# A nanobody against a DUF3558 domain-containing protein

The binder covers a patch of β-strands, along with neighbouring loops and a stretch of helix, on a DUF3558 domain-containing protein from Streptoalloteichus tenebrarius. The patch mixes greasy side chains with polar and charged ones. The binder is a 126-residue nanobody that reaches it mainly through the CDR3 loop, with help from CDR2 and the framework. All structures and binding outcomes here come from computation, and none has been measured.

Target sequence: MCRARGVVARERAVVSASLLAALTLTACSPSVAGDAPPTTPSFSAGASSGAGGAPRVPQALDTSKYQQDPCSMLGVAQLQALNISATGKPRSASTGPACDWSDDNGPSKMFLTLTLVTKGDGMAGLYSRQKNFQLFQPLPPIEGYPAVLADQVDSRKAGSCTAVVAVTDQLVYMTQVQLRSGAHKSDDYSDPCPRTQKIATEVLKNMKAGG

Starting nanobody: QVQLVESGGGLVQAGGSLRLSCAVSGRTVSSYAMGWFRQAPGKEREFVAGISWDGGGTYVADSAKGRFTISRDNAKNSVYLQMDSLKPEDTALYYCAAGEARGPGRSFLLELFDYWGQGTQVTVSS

Predicted structure:
Amino acid sequence: MCRARGVVARERAVVSASLLAALTLTACSPSVAGDAPPTTPSFSAGASSGAGGAPRVPQALDTSKYQQDPCSMLGVAQLQALNISATGKPRSASTGPACDWSDDNGPSKMFLTLTLVTKGDGMAGLYSRQKNFQLFQPLPPIEGYPAVLADQVDSRKAGSCTAVVAVTDQLVYMTQVQLRSGAHKSDDYSDPCPRTQKIATEVLKNMKAGG
Amino acid sequence: QVQLVESGGGLVQAGGSLRLSCAVSGRTVSSYAMGWFRQAPGKEREFVAGISWDGGGTYVADSAKGRFTISRDNAKNSVYLQMDSLKPEDTALYYCAAGEARGPGRSFLLELFDYWGQGTQVTVSS
């Protein structure tokens, strides 16, 4: 029917200003004969797992606040508890809003990135590509939500960890930690994922609190 | 603005070699982590090789290990993928991608790359 909500039209294409959005007539039938072609997930819920074997979220979370202000994914008290003294710097990544904390020379001894992946296929997309990853490790749900450790290159012994948490069936956020190396390396340099998962948990608590 | 243009694709027999090039314009190539990804028809885009922004680390996917080499030439503002011992399974559209430097991290998840080229086709015949 009418499904085009996926707003892709936000073309930041600074080029050619007057491009016709081809407005296709979406055929919205009033009364239908009830022959449902293969239904998309948006029509029915209740499946225990999504495409590619990915778990479904228990309840979609509202991320609109963080799409506007990605650095608010962690609050001041949470940043203090994590020993992050750097100011978060927002960034528009190609797949969604992100925030960077460059605290590798600060008390937390880490570089932290949070990315809200709004343009993609969510956790199902990661599961469909899992054989291409050196690291793909499903985790116990974080606060009830599906989570994995994932990366193309397994660099956990070099201080790198990425945790991915689904907050809708189409949307994940990524918590990427790189710990400081060298003579002043962090004590957990060769085991970064517990800290990474702790940070991912704090982010999810904010989203569950209703923002 | 940043543009990535791939070249060097083509038709090659199994066992042969190709060298892909990715010309970067708009900013210096050393400002980025650079990656090669590929996508065969009906399949998801997958990581092939990556090089960190400082040139200190190169990485190759397990399916290409020992056969493919990524390199960077700062003077030509370009990244290369040398592909040797090509197999029919290597047939795909190959994309160059760039991610803003974010410290010494080594993540090559495709969701973390900001700029993409249009791709160059590699076809390996048996």
């Amino acid at each position: 029917m009418c499904r085009a909500r996926g707003v892709v039209a936000r073309e930041r294409a600074v080029v050619s200003a007057s491009l016709l959005a081809a407005l296709t007539l979406t055929a919205c039938s009033p009364s239908v004969a009830g022959d449902a072609p293969p239904t998309t997930p948006s029509f029915s819920a209740g499946a225990s797992s999504g495409a590619g074997g990915a778990p479904r979220v228990p309840q979609a979370l509202d991320t609109s606040k963080y799409q506007q202000d990605p650095c608010s994914m962690l609050g001041v008290a949470q940043l203090q508890a994590l020993n992050i003294s750097a100011t978060g710097k927002p960034r528009s990544a190609s797949t969604g809003p992100a925030c960077d904390w460059s605290d590798d020379n600060g008390p937390s001894k880490m570089f932290l990135t949070l990315t809200l992946v709004t343009k993609g296929d969510g956790m199902a997309g990661l599961y469909s590509r899992q054989k291409n990853f050196q690291l793909f490790q499903p985790l116990p749900p974080i606060e009830g939500y599906p989570a994995v450790l994932a990366d193309q290159v397994d660099s956990r012994k070099a201080g790198s960890c990425t945790a991915v948490v689904a907050v809708t069936d189409q949307l994940v956020y990524m918590t990427q930690v790189q710990l400081r190396s060298g003579a002043h390396k962090s004590d957990d340099y060769s085991d970064p994922c517990p800290r990474t998962q702790k940070i991912a948990t704090e982010v999810l608590k904010n989203m569950k609190a209703g923002g | 603005q940043v543009q990535l243009v791939e070249s060097g694709g083509g038709l090659v027999q199994a066992g042969g070699s190709l060298r892909l090039s990715c010309a970067v314009s708009g900013r210096t190539v050393s400002s980025y982590a650079m990656g090669w990804f590929r996508q065969a028809p009906g399949k998801e885009r997958e990581f092939v090789a990556g090089i960190s922004w400082d040139g200190g680390g190169t990485y190759v996917a397990d399916s290409a290990k020992g056969r493919f080499t990524i390199s960077r030439d700062n003077a030509k503002n370009s990244v290369y993928l040398q592909m040797d011992s090509l197999k029919p399974e290597d047939t795909a559209l190959y994309y160059c991608a760039a991610g803003e430097a974010r410290g010494p991290g080594r993540s090559f998840l495709l969701e973390l790359f900001d700029y993409w080229g249009q791709g160059t086709q590699v076809t390996v015949s048996s």

Numbering runs sequentially along each chain and follows no antibody scheme. Every swap is in the binder, and each variant is compared with the parent, the best design up to that point.

## CDR3 beside target D151

Q: Binder S107 hydrogen-bonds to target D151. What does S107R do?

A: The variant comes out far behind in the prediction, with no reliable placement on the target. Arginine could in principle pair with aspartate, but it is much longer than serine. The likely lesson is that this site depends on the size and geometry of a small hydroxyl side chain.

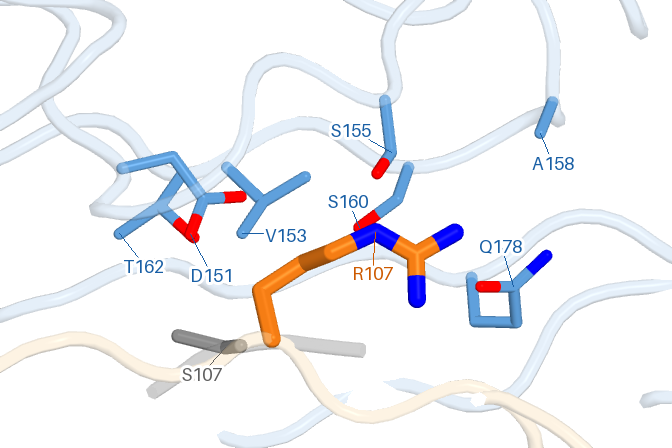
S107R near target D151, S160 and T162, with the old side chain in gray, the new one in orange and target residues in blue. Throughout, dashed lines are the polar contacts of just the one model drawn; a bond that most other predictions lack is treated as absent in the text.

Q: Binder R102 rests against target F111 and R91, the latter a like charge, while S107 bonds to target D151. How does R102S/S107E fare?

A: It is predicted to bind far worse, and the model cannot settle on a complex. Glutamate would bring a negative charge to target D151, and serine would give up the packing at 102. Their effects cannot be separated here.

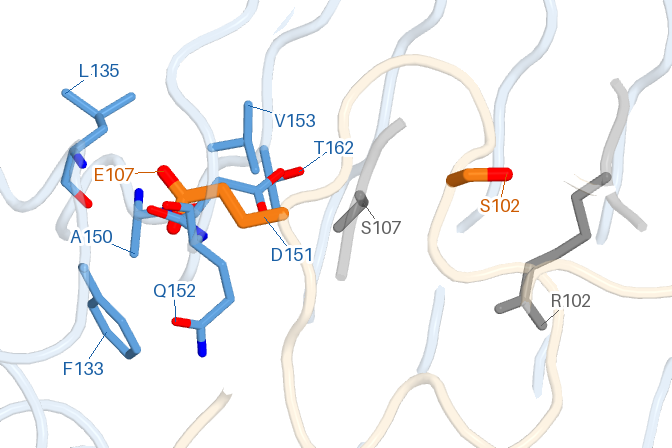
R102S/S107E laid onto the earlier design's pose, with target F133, D151 and T162.

Q: What if S107D alone replaces the serine that bonds to target D151?

A: This swap is predicted to be strongly deleterious, again without a trustworthy pose. Aspartate normally cannot donate a hydrogen bond, and it would repel target D151. Since arginine also fares badly, charge is probably only part of the story, and losing the compact hydroxyl is the common thread.

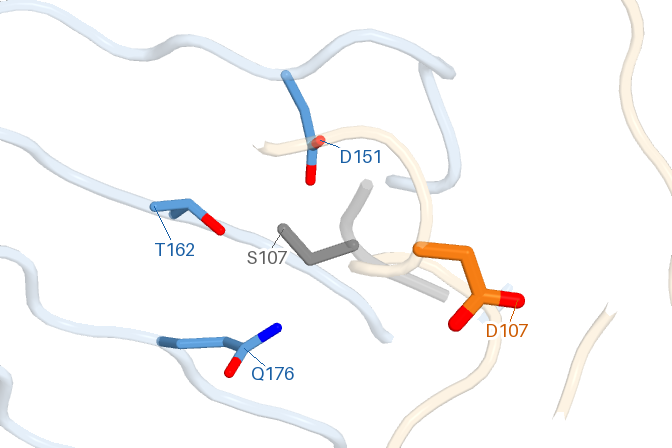
S107D laid onto the earlier design's pose, with target D151, T162 and Q176.

## The helix, strands and loops under CDR2 and CDR3

Q: Binder W53 in CDR2 has no consistent target contact, and L110 lies against R129 on the target helix. What comes of W53R/L110E?

A: The pair comes out ahead in the prediction and becomes the parent. R53 has no lasting contact either, E110 only grazes target R129 and Q152, and binder D62 loses its hydrogen bond to target Q134. A glutamate near an arginine may be electrostatically helpful, but the contacts do not explain the gain, and neither swap can claim it alone.

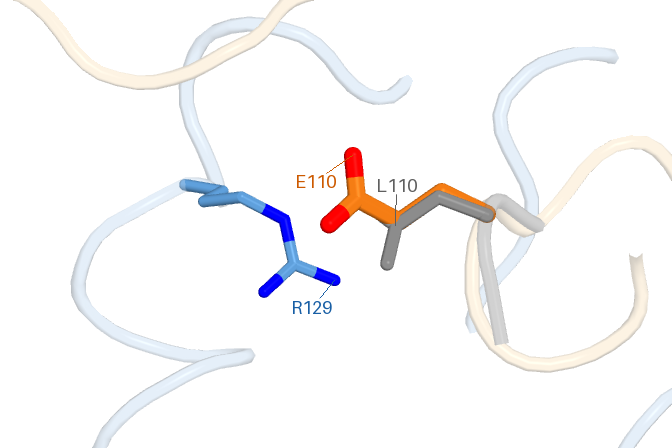
The L110E swap of this variant, beside target R129.

Q: Binder F113 meets target S94 through a backbone hydrogen bond. Does its side chain matter, as tested by F113I?

A: The variant is less likely to bind, by the model. The backbone bond survives, while binder L112 gains contact with target T115 and binder R102 loses contact with target D100. The aromatic ring may support the shape of CDR3 in a way that a β-branched isoleucine does not.

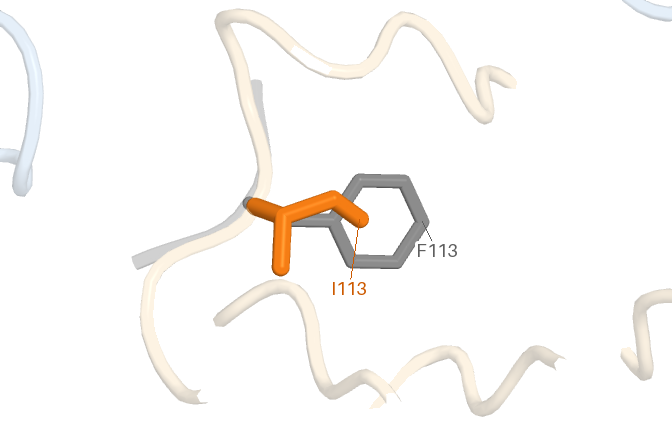
F113I, with no target residue close enough to be drawn.

Q: Binder P104 sits against target F111 and Q178, and L112 against target M174 and Q176. What is the effect of P104I/L112K?

A: Together they are predicted to destabilize the complex greatly. K112 keeps the leucine's partners and adds a salt bridge to target D151 and a hydrogen bond and packing with target T162. However, I104 has no stable contact, binder R102 leaves target D100, and binder L109 leaves target M174. The new polar bonds apparently do not make up for the disturbed packing, though either swap could be responsible.

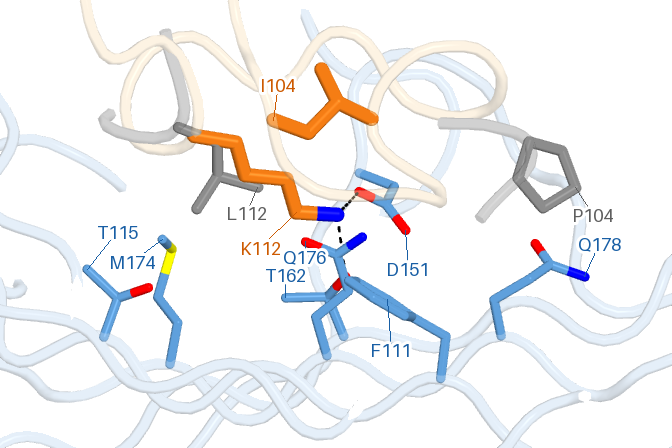
P104I/L112K among target F111, D151, T162, M174, Q176 and Q178.

Q: Binder Y59 in CDR2 leans on target V153. How does Y59R compare?

A: It falls far behind the parent in the prediction. Arginine still touches target V153, so the contacts alone do not account for the drop. A flat aromatic ring plausibly covers a valine better than a flexible, charged chain does.

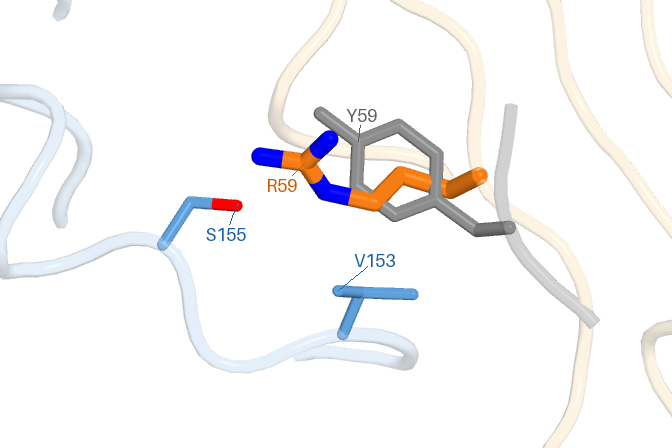
Y59R beside target V153 and S155.

Q: Binder S107 bonds to target D151, and the backbone of F113 to target S94. What happens with S107G/F113R?

A: The model finds this variant much less likely to bind and gives it no dependable pose. Glycine has no hydroxyl to offer target D151, and arginine removes the ring at 113. Both positions have already proved sensitive in the predictions, so either swap or both could be the cause.

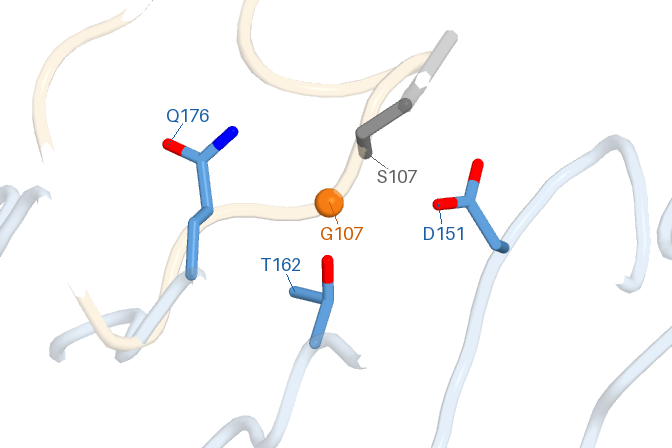
The S107G swap of this variant laid onto the earlier design's pose, with target D151, T162 and Q176.

## CDR3 over target F111 and Q178

Q: In the current parent, binder R102 lies against target D100 and F111. What does R102P bring?

A: It is predicted to stabilize the complex and is carried forward, so the parent now holds W53R/R102P/L110E. Proline keeps both contacts and adds a backbone hydrogen bond to target Q178. Binder R106 also gains a backbone bond to target S155. The ring probably holds this stretch of CDR3 in a shape that fits the strands while still offering a surface to target F111.

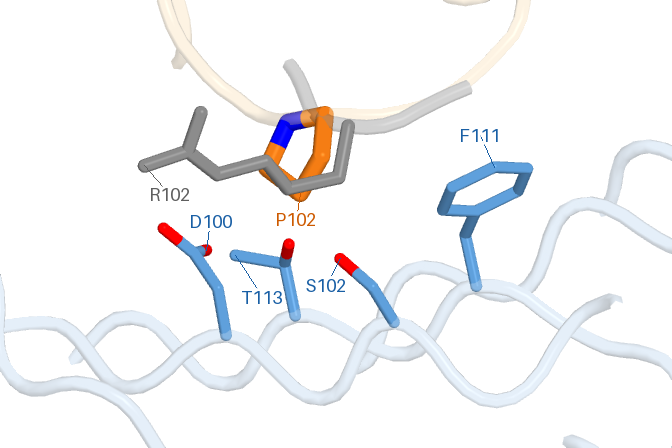
R102P with target D100, S102, F111 and T113.

Q: Nearby, binder P104 touches target F111 and Q178. How does P104I do as a single swap?

A: The prediction is for much worse binding. Binder I104 and G103 form backbone hydrogen bonds to target Q176, but the proline's packing is gone and binder D114 loses contact with target A93. The loop seems to settle differently without the ring. This swap may therefore have been enough to set back P104I/L112K, leaving the effect of the lysine unknown.

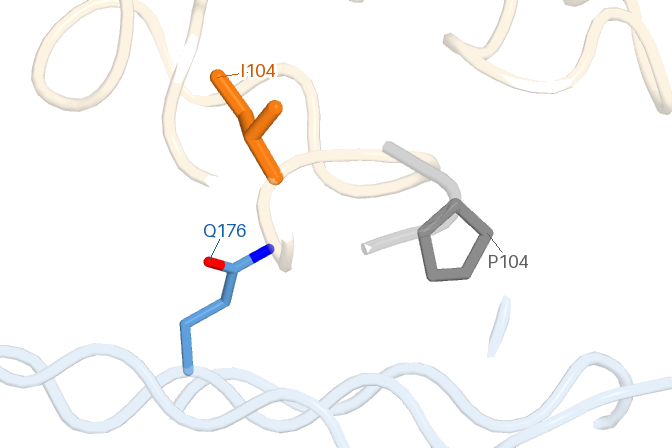
P104I near target Q176, with the old binder laid onto the new pose.

Q: Binder P102 contacts target D100 and F111, and its backbone bonds to target Q178. What about P102L?

A: Leucine is predicted to be highly deleterious. It only brushes target F111, the backbone bond to target Q178 disappears, and binder R106 loses its bond to target S155. This suggests that proline's advantage lies in its compact shape and backbone constraint, since merely being hydrophobic and uncharged is not enough.

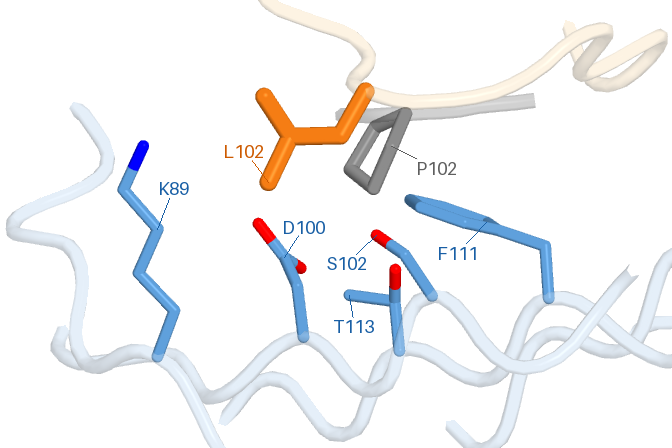
P102L with target D100, F111 and T113.

## Positions across the three CDRs

Q: Binder E110 now rests on target R129. What follows from E110L, which restores the starting residue?

A: The reversal is predicted to be neutral, and the parent keeps E110. Leucine lies against target R129 too, and binder R106 trades its backbone bond to target S155 for simple packing. With P102 present, position 110 does not appear to need a charge. That cautions against crediting glutamate for the earlier gain from W53R/L110E.

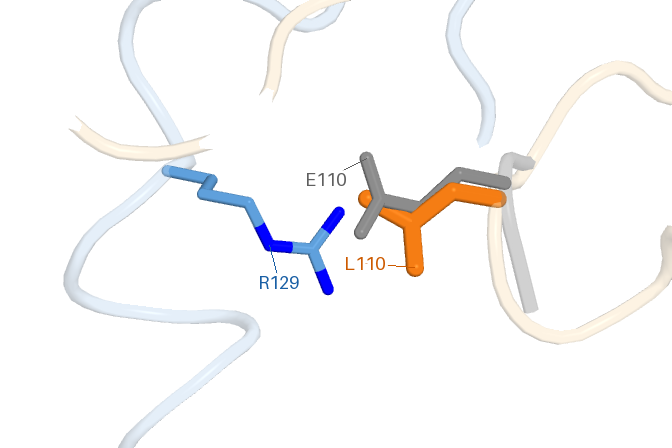
E110L beside target R129.

Q: Binder Y32 in CDR1 makes no regular target contact, and the backbone of G105 bonds to target Q178. How does Y32F/G105H turn out?

A: It comes out about level in the prediction and is not kept. F32 also stays clear of the target. H105 just reaches target Q176 and lacks the bond to target Q178, and binder R106 loses its backbone bond to target S155. These bonds may be dispensable when the rest of the loop holds.

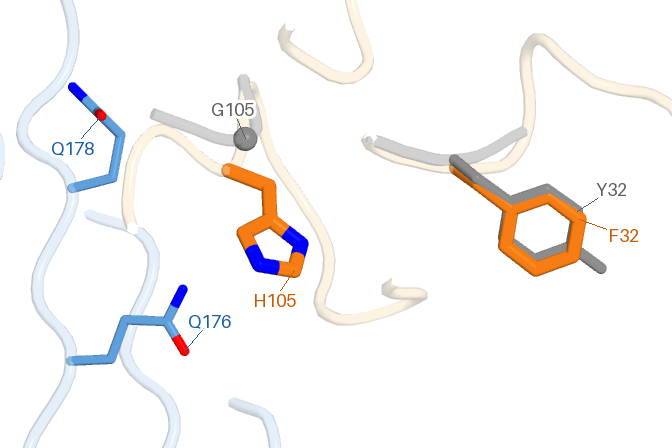
Y32F/G105H, with target Q176 and Q178.

Q: Binder G55 in CDR2 has no persistent target contact. What if its swap accompanies the one at G105, whose backbone bonds to target Q178, giving G55D/G105H?

A: Predicted binding is essentially unchanged, so the parent stands. D55 finds no steady partner and H105 skims target Q176. Binder R106 exchanges its backbone bond to target S155 for packing there and gains a hydrogen bond to target Q178, while binder D62 regains its bond to target Q134. The polar contacts seem able to rearrange with little net effect.

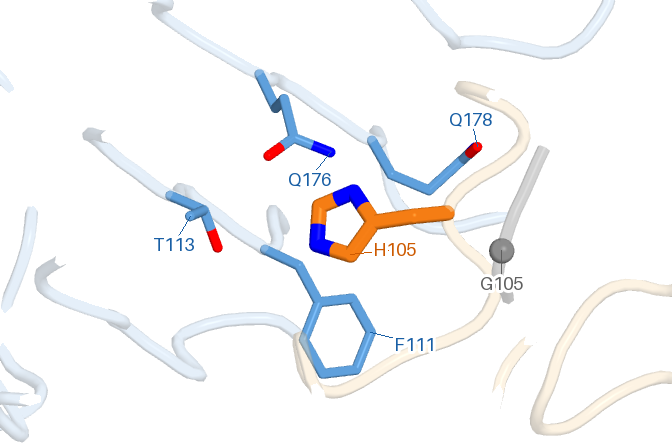
The G105H swap of this variant, with target F111, Q176 and Q178.

Q: Binder A101 lightly touches target R91, D100, T113 and Q176, and S107 bonds to target D151. What does A101Y/S107N do?

A: The pair is predicted to bind far worse, and no convincing pose emerges. Tyrosine may be too large for the space around the alanine. Asparagine can donate a hydrogen bond but has a different reach from serine. Neither swap is isolated, although the result matches every other variant that replaces S107.

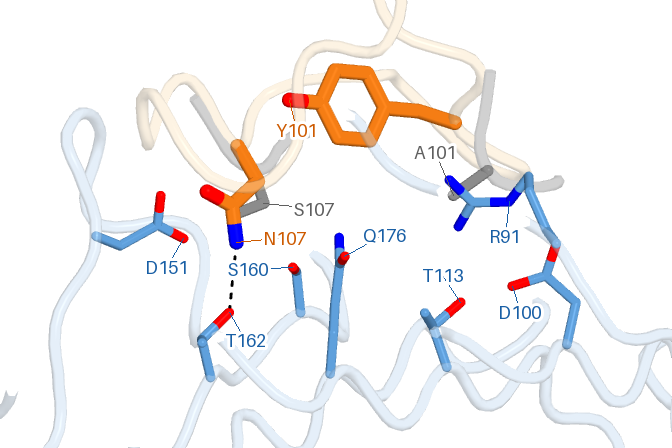
A101Y/S107N with target R91, D100, T113, D151 and Q176.

Q: Binder D54 in CDR2 has no steady partner on the target. Does D54G change anything?

A: The model rates it about as likely to bind as the parent, which is retained. Glycine makes no regular contact either, and binder R106 picks up packing against target S155. The side chain at 54 probably contributes little to the interface.

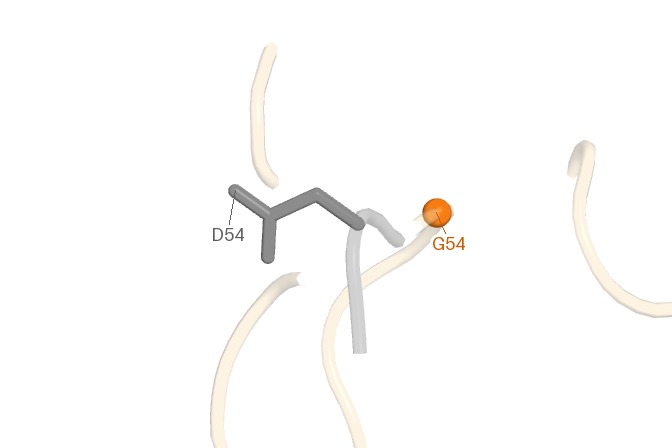
D54G, with no target residue close enough to be drawn.

Q: What does G105H do by itself to the glycine whose backbone bonds to target Q178?

A: It is predicted to be neutral and is not adopted. Histidine again makes only a glancing contact with target Q176, and the backbone bonds from binder 105 to target Q178 and from binder R106 to target S155 are lost. The position seems to have room for histidine, and the match with the paired variants suggests that Y32F and G55D do little.

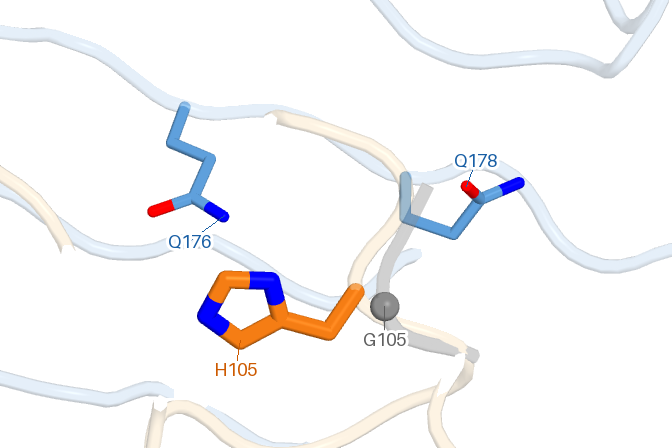
G105H near target Q176 and Q178.

## The interface as a whole

The best design overall carries W53R/R102P/L110E. It comes out far ahead of the starting nanobody in the prediction, and its interface is modelled with confidence.

Final nanobody: QVQLVESGGGLVQAGGSLRLSCAVSGRTVSSYAMGWFRQAPGKEREFVAGISRDGGGTYVADSAKGRFTISRDNAKNSVYLQMDSLKPEDTALYYCAAGEAPGPGRSFLEELFDYWGQGTQVTVSS

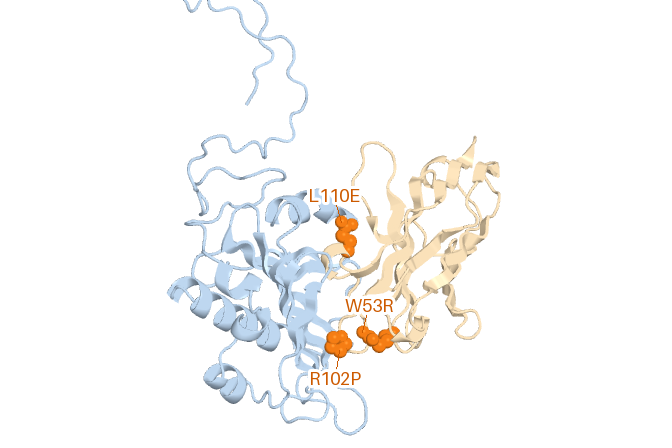
The whole final complex, with the target in pale blue, the binder in pale orange and the side chains that differ from the start as orange spheres.

The predictions favor a CDR3 with a well-defined shape. Prolines at binder 102 and 104 lie against target F111, and the backbone in this stretch bonds to target Q178. Serine at binder 107 supplies a compact hydroxyl for target D151. Aromatic residues are preferred at binder 59, over target V153, and at binder 113, where the ring probably supports the loop.

Other contacts carry the modelled interface but are not tested individually. Binder F47 and F108 cover target Q152 and V153, L109 sits among target F133, A150 and M174, and L112 also meets target M174. Binder E111 and D114 form salt bridges with target R129 and R91, respectively. The predictions leave some freedom elsewhere, accepting glutamate or leucine at binder 110, glycine or histidine at 105, and the swaps tried at 32, 54 and 55. Arginine at 53 is kept, though its own contribution is unresolved.

The predictions argue against replacing binder S107, especially with a charge of either sign, against trading the prolines for larger aliphatic side chains, and against giving up the rings of binder Y59 and F113. A new salt bridge or hydrogen bond is no sure gain on this surface, particularly when it comes with a loss of close packing.